The binder covers a patch of the ribonuclease P protein component from the Microgenomates group where helices, strands and loops present hydrophobic side chains among arginines and lysines. It is a 64-residue minibinder that lays two helices and a tail across this surface.

Target sequence: MMLRKENRLTKRVDFQKVLKQGKMVQGRLFSLSFLKSPEDFQPKFGIIVSNKISKRAVARNRIRRLLREAIRKSLVRAPRGSIFVLLTKKSALEAKSNQVEDDLKYMFSKCGI

Starting binder: SNAERKARMGQLADRLADLQQLVGRSSSERDVSSYQDEAGRLGDEWLDLFHAVVAVDPSDANLQ

Structure prediction before any mutation:
Amino acid sequence: MMLRKENRLTKRVDFQKVLKQGKMVQGRLFSLSFLKSPEDFQPKFGIIVSNKISKRAVARNRIRRLLREAIRKSLVRAPRGSIFVLLTKKSALEAKSNQVEDDLKYMFSKCGI
Amino acid sequence: SNAERKARMGQLADRLADLQQLVGRSSSERDVSSYQDEAGRLGDEWLDLFHAVVAVDPSDANLQ
């Protein structure tokens, strides 16, 4: 199931800002860049899946799906006005759903969430 | 140098933002797949540069 539109990071300017000015935290499977905007909106997420995970699009799309699922379960924790970009690492190839969820929770804690 | 690494990271962030917008606007599965492949390659380079920057100067871990 895809993320709701209000939770998708789609504006170019916001995507640029988070990669240029965001707080970077490292997980086991992903890196997370985080930025808090003073504007009031639902938390927004962008996902970049590493080519090092697999040359197969099916495998990369599976990881995108697992990340979206983990994000949905963690939305209650994400502050309003927050923007996130998740960059996967090579280690995400064989990740299970619970490992993705746990890594996201860890990274949120490192962001002070 | 870290100045050169940071400049390249900025260029990568600009292109990544363009690719993200292209993905969101495209109805072509082939085009989306192509943009996502490029984004994956640039994201890998961006992370490699980030880690190299921090290895030289750990105070750069926050991208302020």
């Amino acid at each position: 199931m895809m993320l709701r539109k209000e939770n998708r990071l789609t504006k170019r300017v916001d995507f640029q800002k988070v990669l240029k000015q965001g707080k970077m935290v490292q997980g086991r499977l992903f890196s997370l860049s985080f930025l808090k905007s003073p504007e009031d909106f639902q938390p927004k997420f962008g996902i970049i899946v590493s080519n090092k995970i697999s040359k197969r699009a099916v495998a990369r799309n599976r990881i995108r799906r697992l990340l979206r699922e983990a994000i949905r379960k963690s939305l209650v924790r994400a502050p309003r006005g927050s923007i996130f970009v998740l960059l996967t690492k090579k280690s995400a190839l064989e990740a299970k759903s619970n490992q993705v969820e746990d890594d996201l929770k860890y990274m949120f804690s490192k962001c002070g969430i | 140098s870290n100045a050169e690494r940071k400049a390249r990271m900025g260029q990568l962030a600009d292109r990544l933002a363009d690719l993200q917008q292209l993905v969101g606007r495209s109805s072509s599965e082939r085009d989306v797949s192509s943009y996502q492949d490029e984004a994956g390659r640039l994201g890998d380079e961006w992370l490699d540069l980030f880690h190299a920057v921090v290895a030289v100067d750990p105070s750069d871990a926050n991208l302020q």

Every structure and binding outcome here is a computed prediction, with nothing measured in an assay. Swaps always name binder residues, and each mutant is compared with the current lead, initially the starting binder.

## D37E+L47A

Is D37E+L47A likely to make the binder stickier? No, it is predicted to be far less sticky. On the binder's second helix, D37 forms a salt bridge with target R60 and a backbone hydrogen bond to target N51, while L47 rests on target L87. The mutant has no reliable pose, and either the longer acid or the smaller hydrophobic side chain could be responsible.

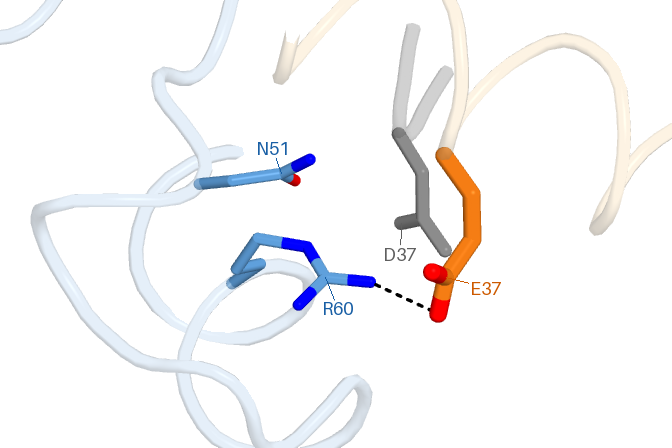
D37E near target N51 and R60, with the old side chain gray, the new one orange and target residues blue. Here and below, any dashes link polar atoms that lie close in one sampled model; some don't hold up in repeat predictions, and the text doesn't count them.

## L16I+D44E

Does L16I+D44E strengthen, weaken or preserve binding? It weakens it greatly, by this estimate. Binder L16, on the first helix, lies against target L19 and I48, and binder D44, on the second, hydrogen-bonds to target S50 and N51. The mutant docks differently, with I16 meeting target L87 and E44 pairing with target R12, so even conservative swaps can relocate a binder.

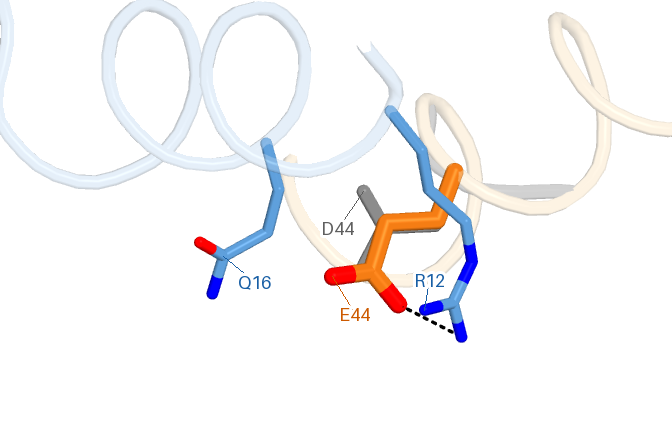
D44E with target R12 and Q16, the old binder laid onto the new pose.

## G40N

Tighter or looser binding after G40N? Much looser, the prediction says. Binder G40, on the second helix, just grazes the target from I48 to N51. With asparagine no dependable pose emerges, probably because this close approach leaves too little room for its side chain.

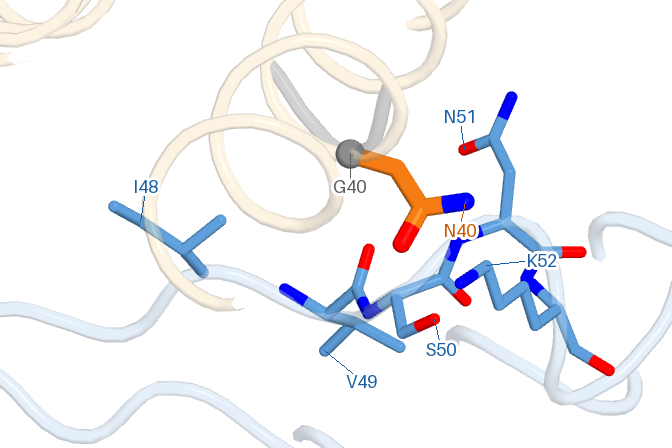
G40N laid onto the earlier pose, beside target I48 through K52.

## D37S

Is D37S likely to make the binder stickier? No, expect it to be much less sticky, with no convincing pose. Serine is short and uncharged, so losing the salt bridge to target R60 is a plausible cause.

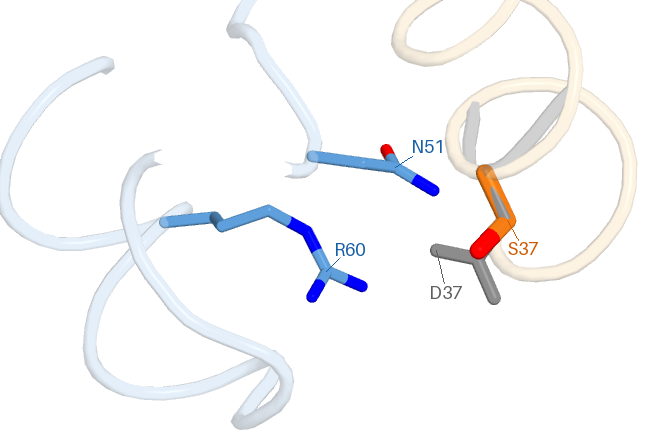
D37S laid onto the earlier pose, near target N51 and R60.

## N2Q+L22K

What is your best estimate for N2Q+L22K? Predicted binding strengthens, and this mutant becomes the current lead. Neither first-helix position holds a steady target contact before or after. Binder L63, in the tail, gains contact with target L19, but the contacts do not explain how the swaps help.

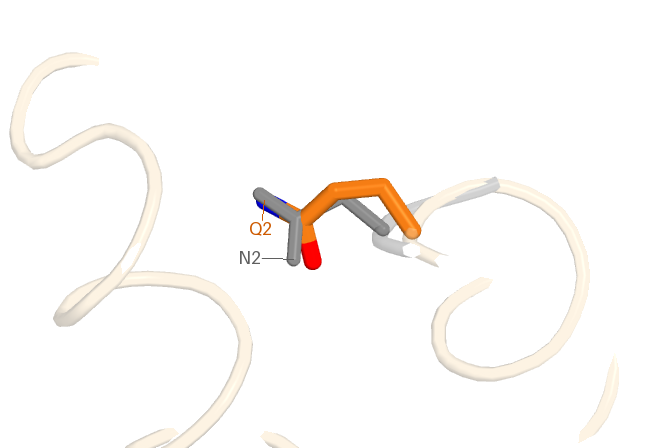
N2Q, with no target residue close enough to draw.

## D37L+G43Q

Tighter or looser after D37L+G43Q? Far looser, as modelled. Binder L37 keeps the backbone bond to target N51 but cannot form the salt bridge to R60. Along the same helix, G43 only brushes the target, whereas Q43 presses on target I48, S50 and L87 and bonds to the backbone of T88. The lost charge, crowding by glutamine, or both may outweigh these additions.

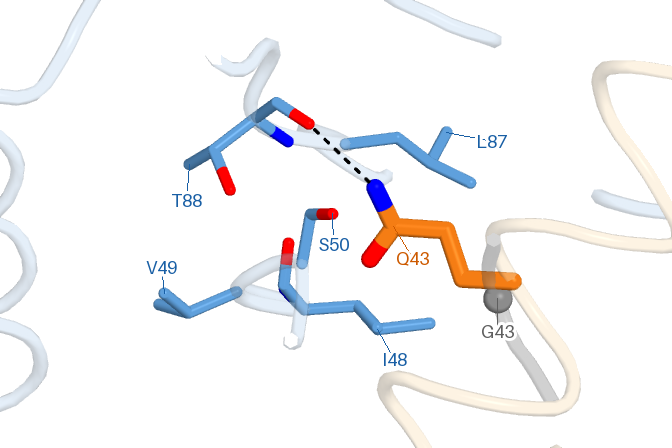
G43Q among target I48, V49, S50, L87 and T88.

## D37E+W46F

Is the binder likely to be stickier with D37E+W46F? No, it is computed to be far less sticky. Binder W46, on the second helix, covers target L19 and M24. Phenylalanine offers less surface, and glutamate lengthens the acid facing target R60, but without a trustworthy pose their effects cannot be separated.

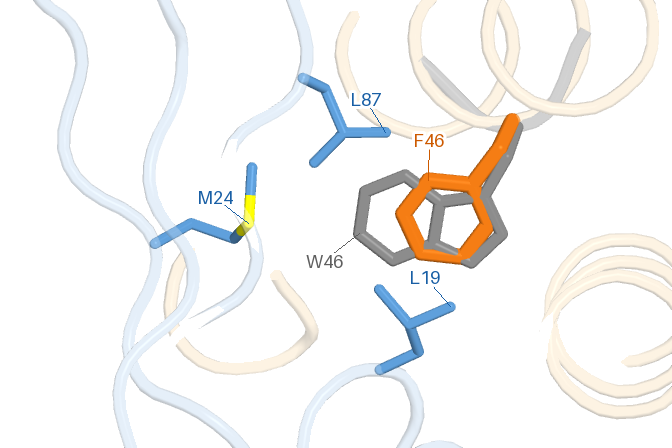
W46F laid onto the earlier pose, with target L19, M24 and L87.

## Q20L

Would you expect Q20L to strengthen, weaken or preserve binding? It strengthens it in the prediction, and the swap joins the current lead. Binder Q20, on the first helix, touches target F15 and hydrogen-bonds to the backbone of target L9. Leucine gives up that bond and nestles against both F15 and I48 of the target, suggesting that this spot prefers a hydrophobic partner. Nearby, binder Q21 gains contact with target R12 and F15, and binder G24 makes a backbone bond to target R8.

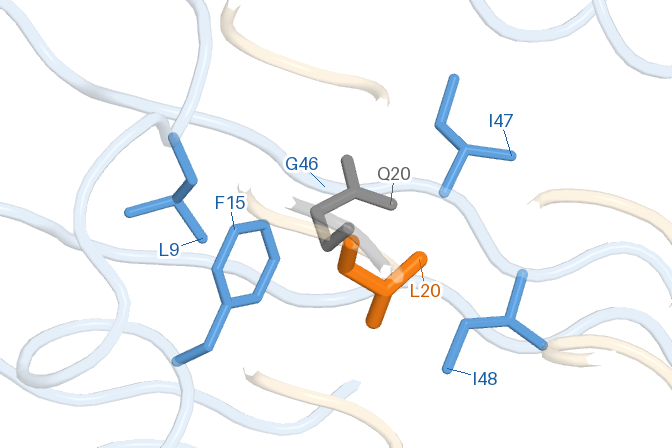
Q20L beside target L9, F15 and G46 through I48.

## V53A+D60A

Tighter or looser after V53A+D60A? Tighter, by prediction, and both swaps enter the current lead. Neither position, in the second helix and tail respectively, steadily touches the target before or after. Binder A61 gains a backbone-to-backbone hydrogen bond with target M24, so the tail may settle better, though neither swap can take sole credit.

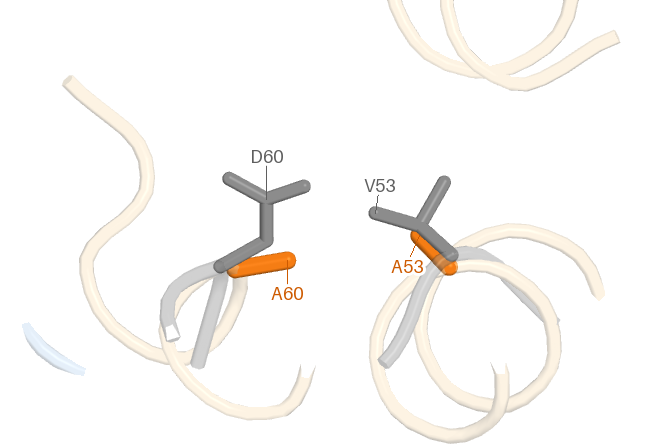
V53A+D60A, with no target residue near enough to show.

## E29A+L63F

Is E29A+L63F likely to add stickiness? No, the mutant is predicted to be less sticky. Alanine removes the salt bridge from binder E29, on the second helix, to target R68. Binder L63 fits against target L19 through G22 and M24, with a backbone bond to G22, whereas the bulkier F63 only skims the area. Either loss could matter.

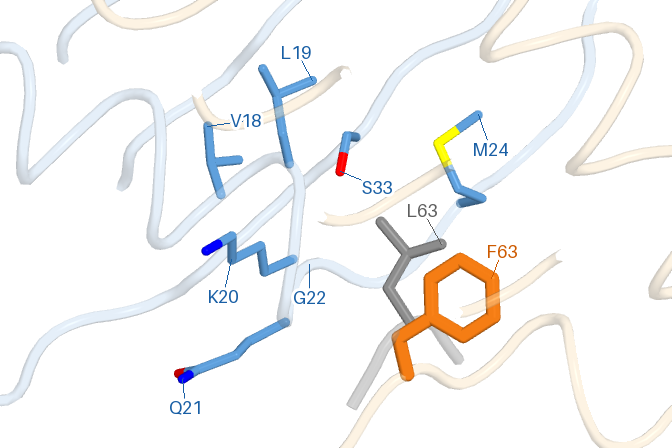
L63F with target V18 through G22, M24 and S33.

## D18A+H51Y

Does D18A+H51Y strengthen, weaken or preserve binding? It roughly preserves it, by this estimate, and the current lead stays. Binder position 18, on the first helix, hardly reaches target R12 in either form. On the second helix, Y51 turns a glancing contact with target Q26 into hydrogen bonds to target Q26 and S31. Such bonds may do little more than replace bonds to water.

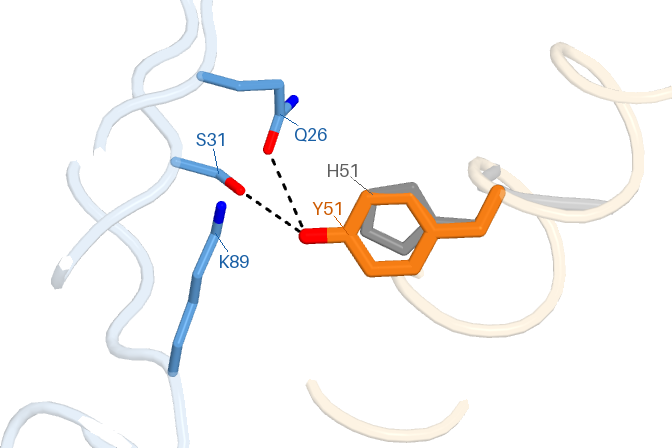
H51Y near target Q26, S31 and K89.

## F50G+Q64A

Tighter or looser with F50G+Q64A? Much looser, as computed. Glycine removes the ring that binder F50 sets against target M24 and may destabilize the second helix. The binder's last residue trades its contacts with target K20 and Q21 for a backbone bond to Q26, and binder A61 loses its bond to target M24. Together the swaps appear to unseat the tail.

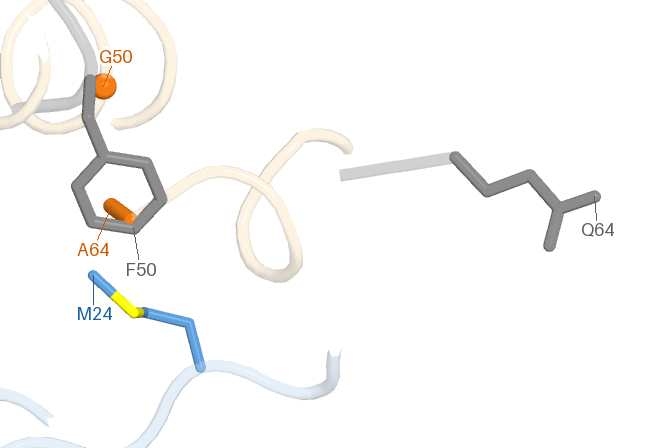
F50G+Q64A with target M24, the old binder laid onto the new pose.

## D44S+D48S

Is D44S+D48S likely to make the binder stickier? No, predicted binding is about unchanged, and the swaps are not kept. Binder S44 still touches target K52 but drops the hydrogen bonds to S50 and N51, while binder S48 lacks aspartate's salt bridge to K52. These polar links seem dispensable, perhaps because water competes for them.

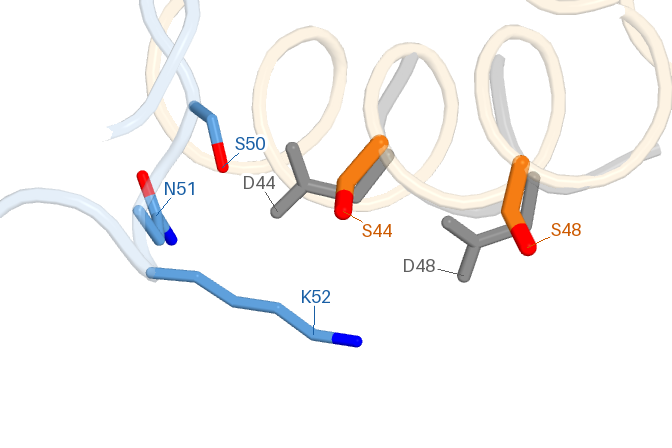
D44S+D48S beside target S50, N51 and K52.

## Q21D+D44V

How would you estimate binding after Q21D+D44V? It weakens sharply in the prediction. Binder Q21 leans on target K11, R12 and F15, but the shorter aspartate finds no lasting contact despite the positive charges nearby. The pose shifts, and binder V44 meets target Q16 instead of the S50 region. Since serine was tolerated at 44, lost hydrogen bonds there are unlikely to be the whole explanation.

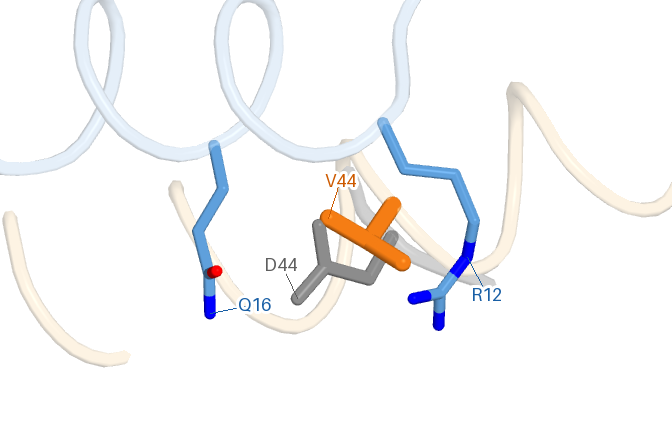
D44V with target R12 and Q16, the old binder laid onto the new pose.

## A17Q+R25Y

Tighter or looser after A17Q+R25Y? Far looser, by prediction. On the binder's first helix, A17 tucks against target R12, F15 and Q16, and R25 bonds to the backbone of target T10. Glutamine finds hydrogen bonds to the target backbone, but the pose shifts and tyrosine scarcely reaches T10. Crowding at position 17 is one possible cause.

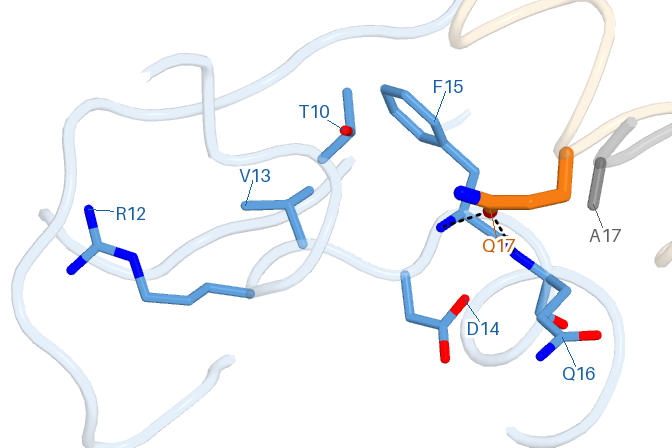
A17Q with target T10 and R12 through Q16.

## L20F+D37E

Is L20F+D37E likely to make the binder stickier? No, it is modelled as less sticky. Binder E37 retains its links to target N51 and R60, and binder F20 adds target G46 and I47 to leucine's contacts. However, binder Q21 loses target R12 and F15, and binder G24 loses target R8. The larger ring may displace its neighbours, although glutamate could also contribute.

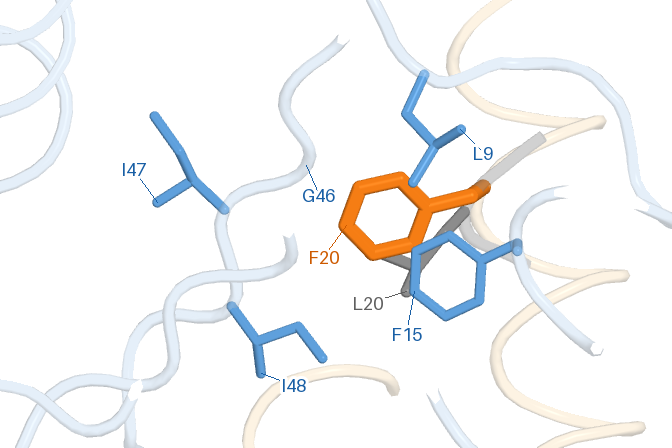
L20F beside target L9, F15 and G46 through I48.

## What this target wants

The best design carries N2Q+Q20L+L22K+V53A+D60A. It is predicted to bind far better than the starting binder, with a confidently modelled interface.

Final sequence: SQAERKARMGQLADRLADLLQKVGRSSSERDVSSYQDEAGRLGDEWLDLFHAAVAVDPSAANLQ

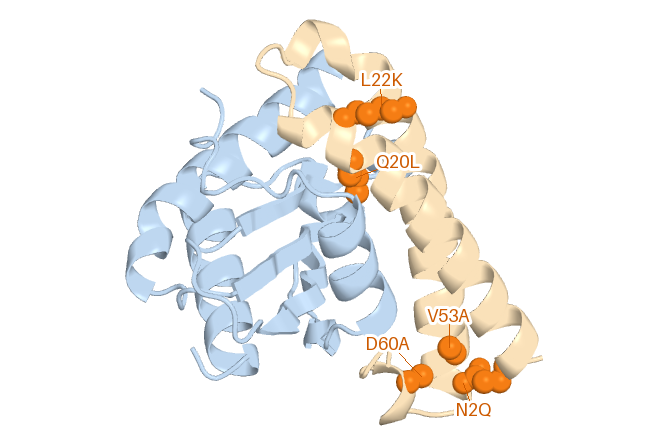
The final complex, with the target pale blue, the binder pale orange and side chains that differ from the start as orange spheres.

On the binder's first helix, the predictions favor leucine at 20 against target F15 and I48. On the second, they favor aspartate at 37 facing target R60, and glycine at 40 where the target passes close. Single swaps support all three preferences.

Paired swaps suggest, less firmly, keeping a small A17, a long polar Q21 and the hydrophobic L16, W46, F50 and L63, which together cover target L19 and M24. The predictions also favor a tail that pairs with the target's backbone, and changes away from the interface can help. The acids at binder 44 and 48 can give way to serine, although glutamate or valine at 44 appears only in mutants predicted to bind far worse.

Avoid removing the charge at binder 37, adding bulk where the helices lie close to the target, or stripping the hydrophobic cover from target M24. Extra contacts alone do not ensure better predicted binding.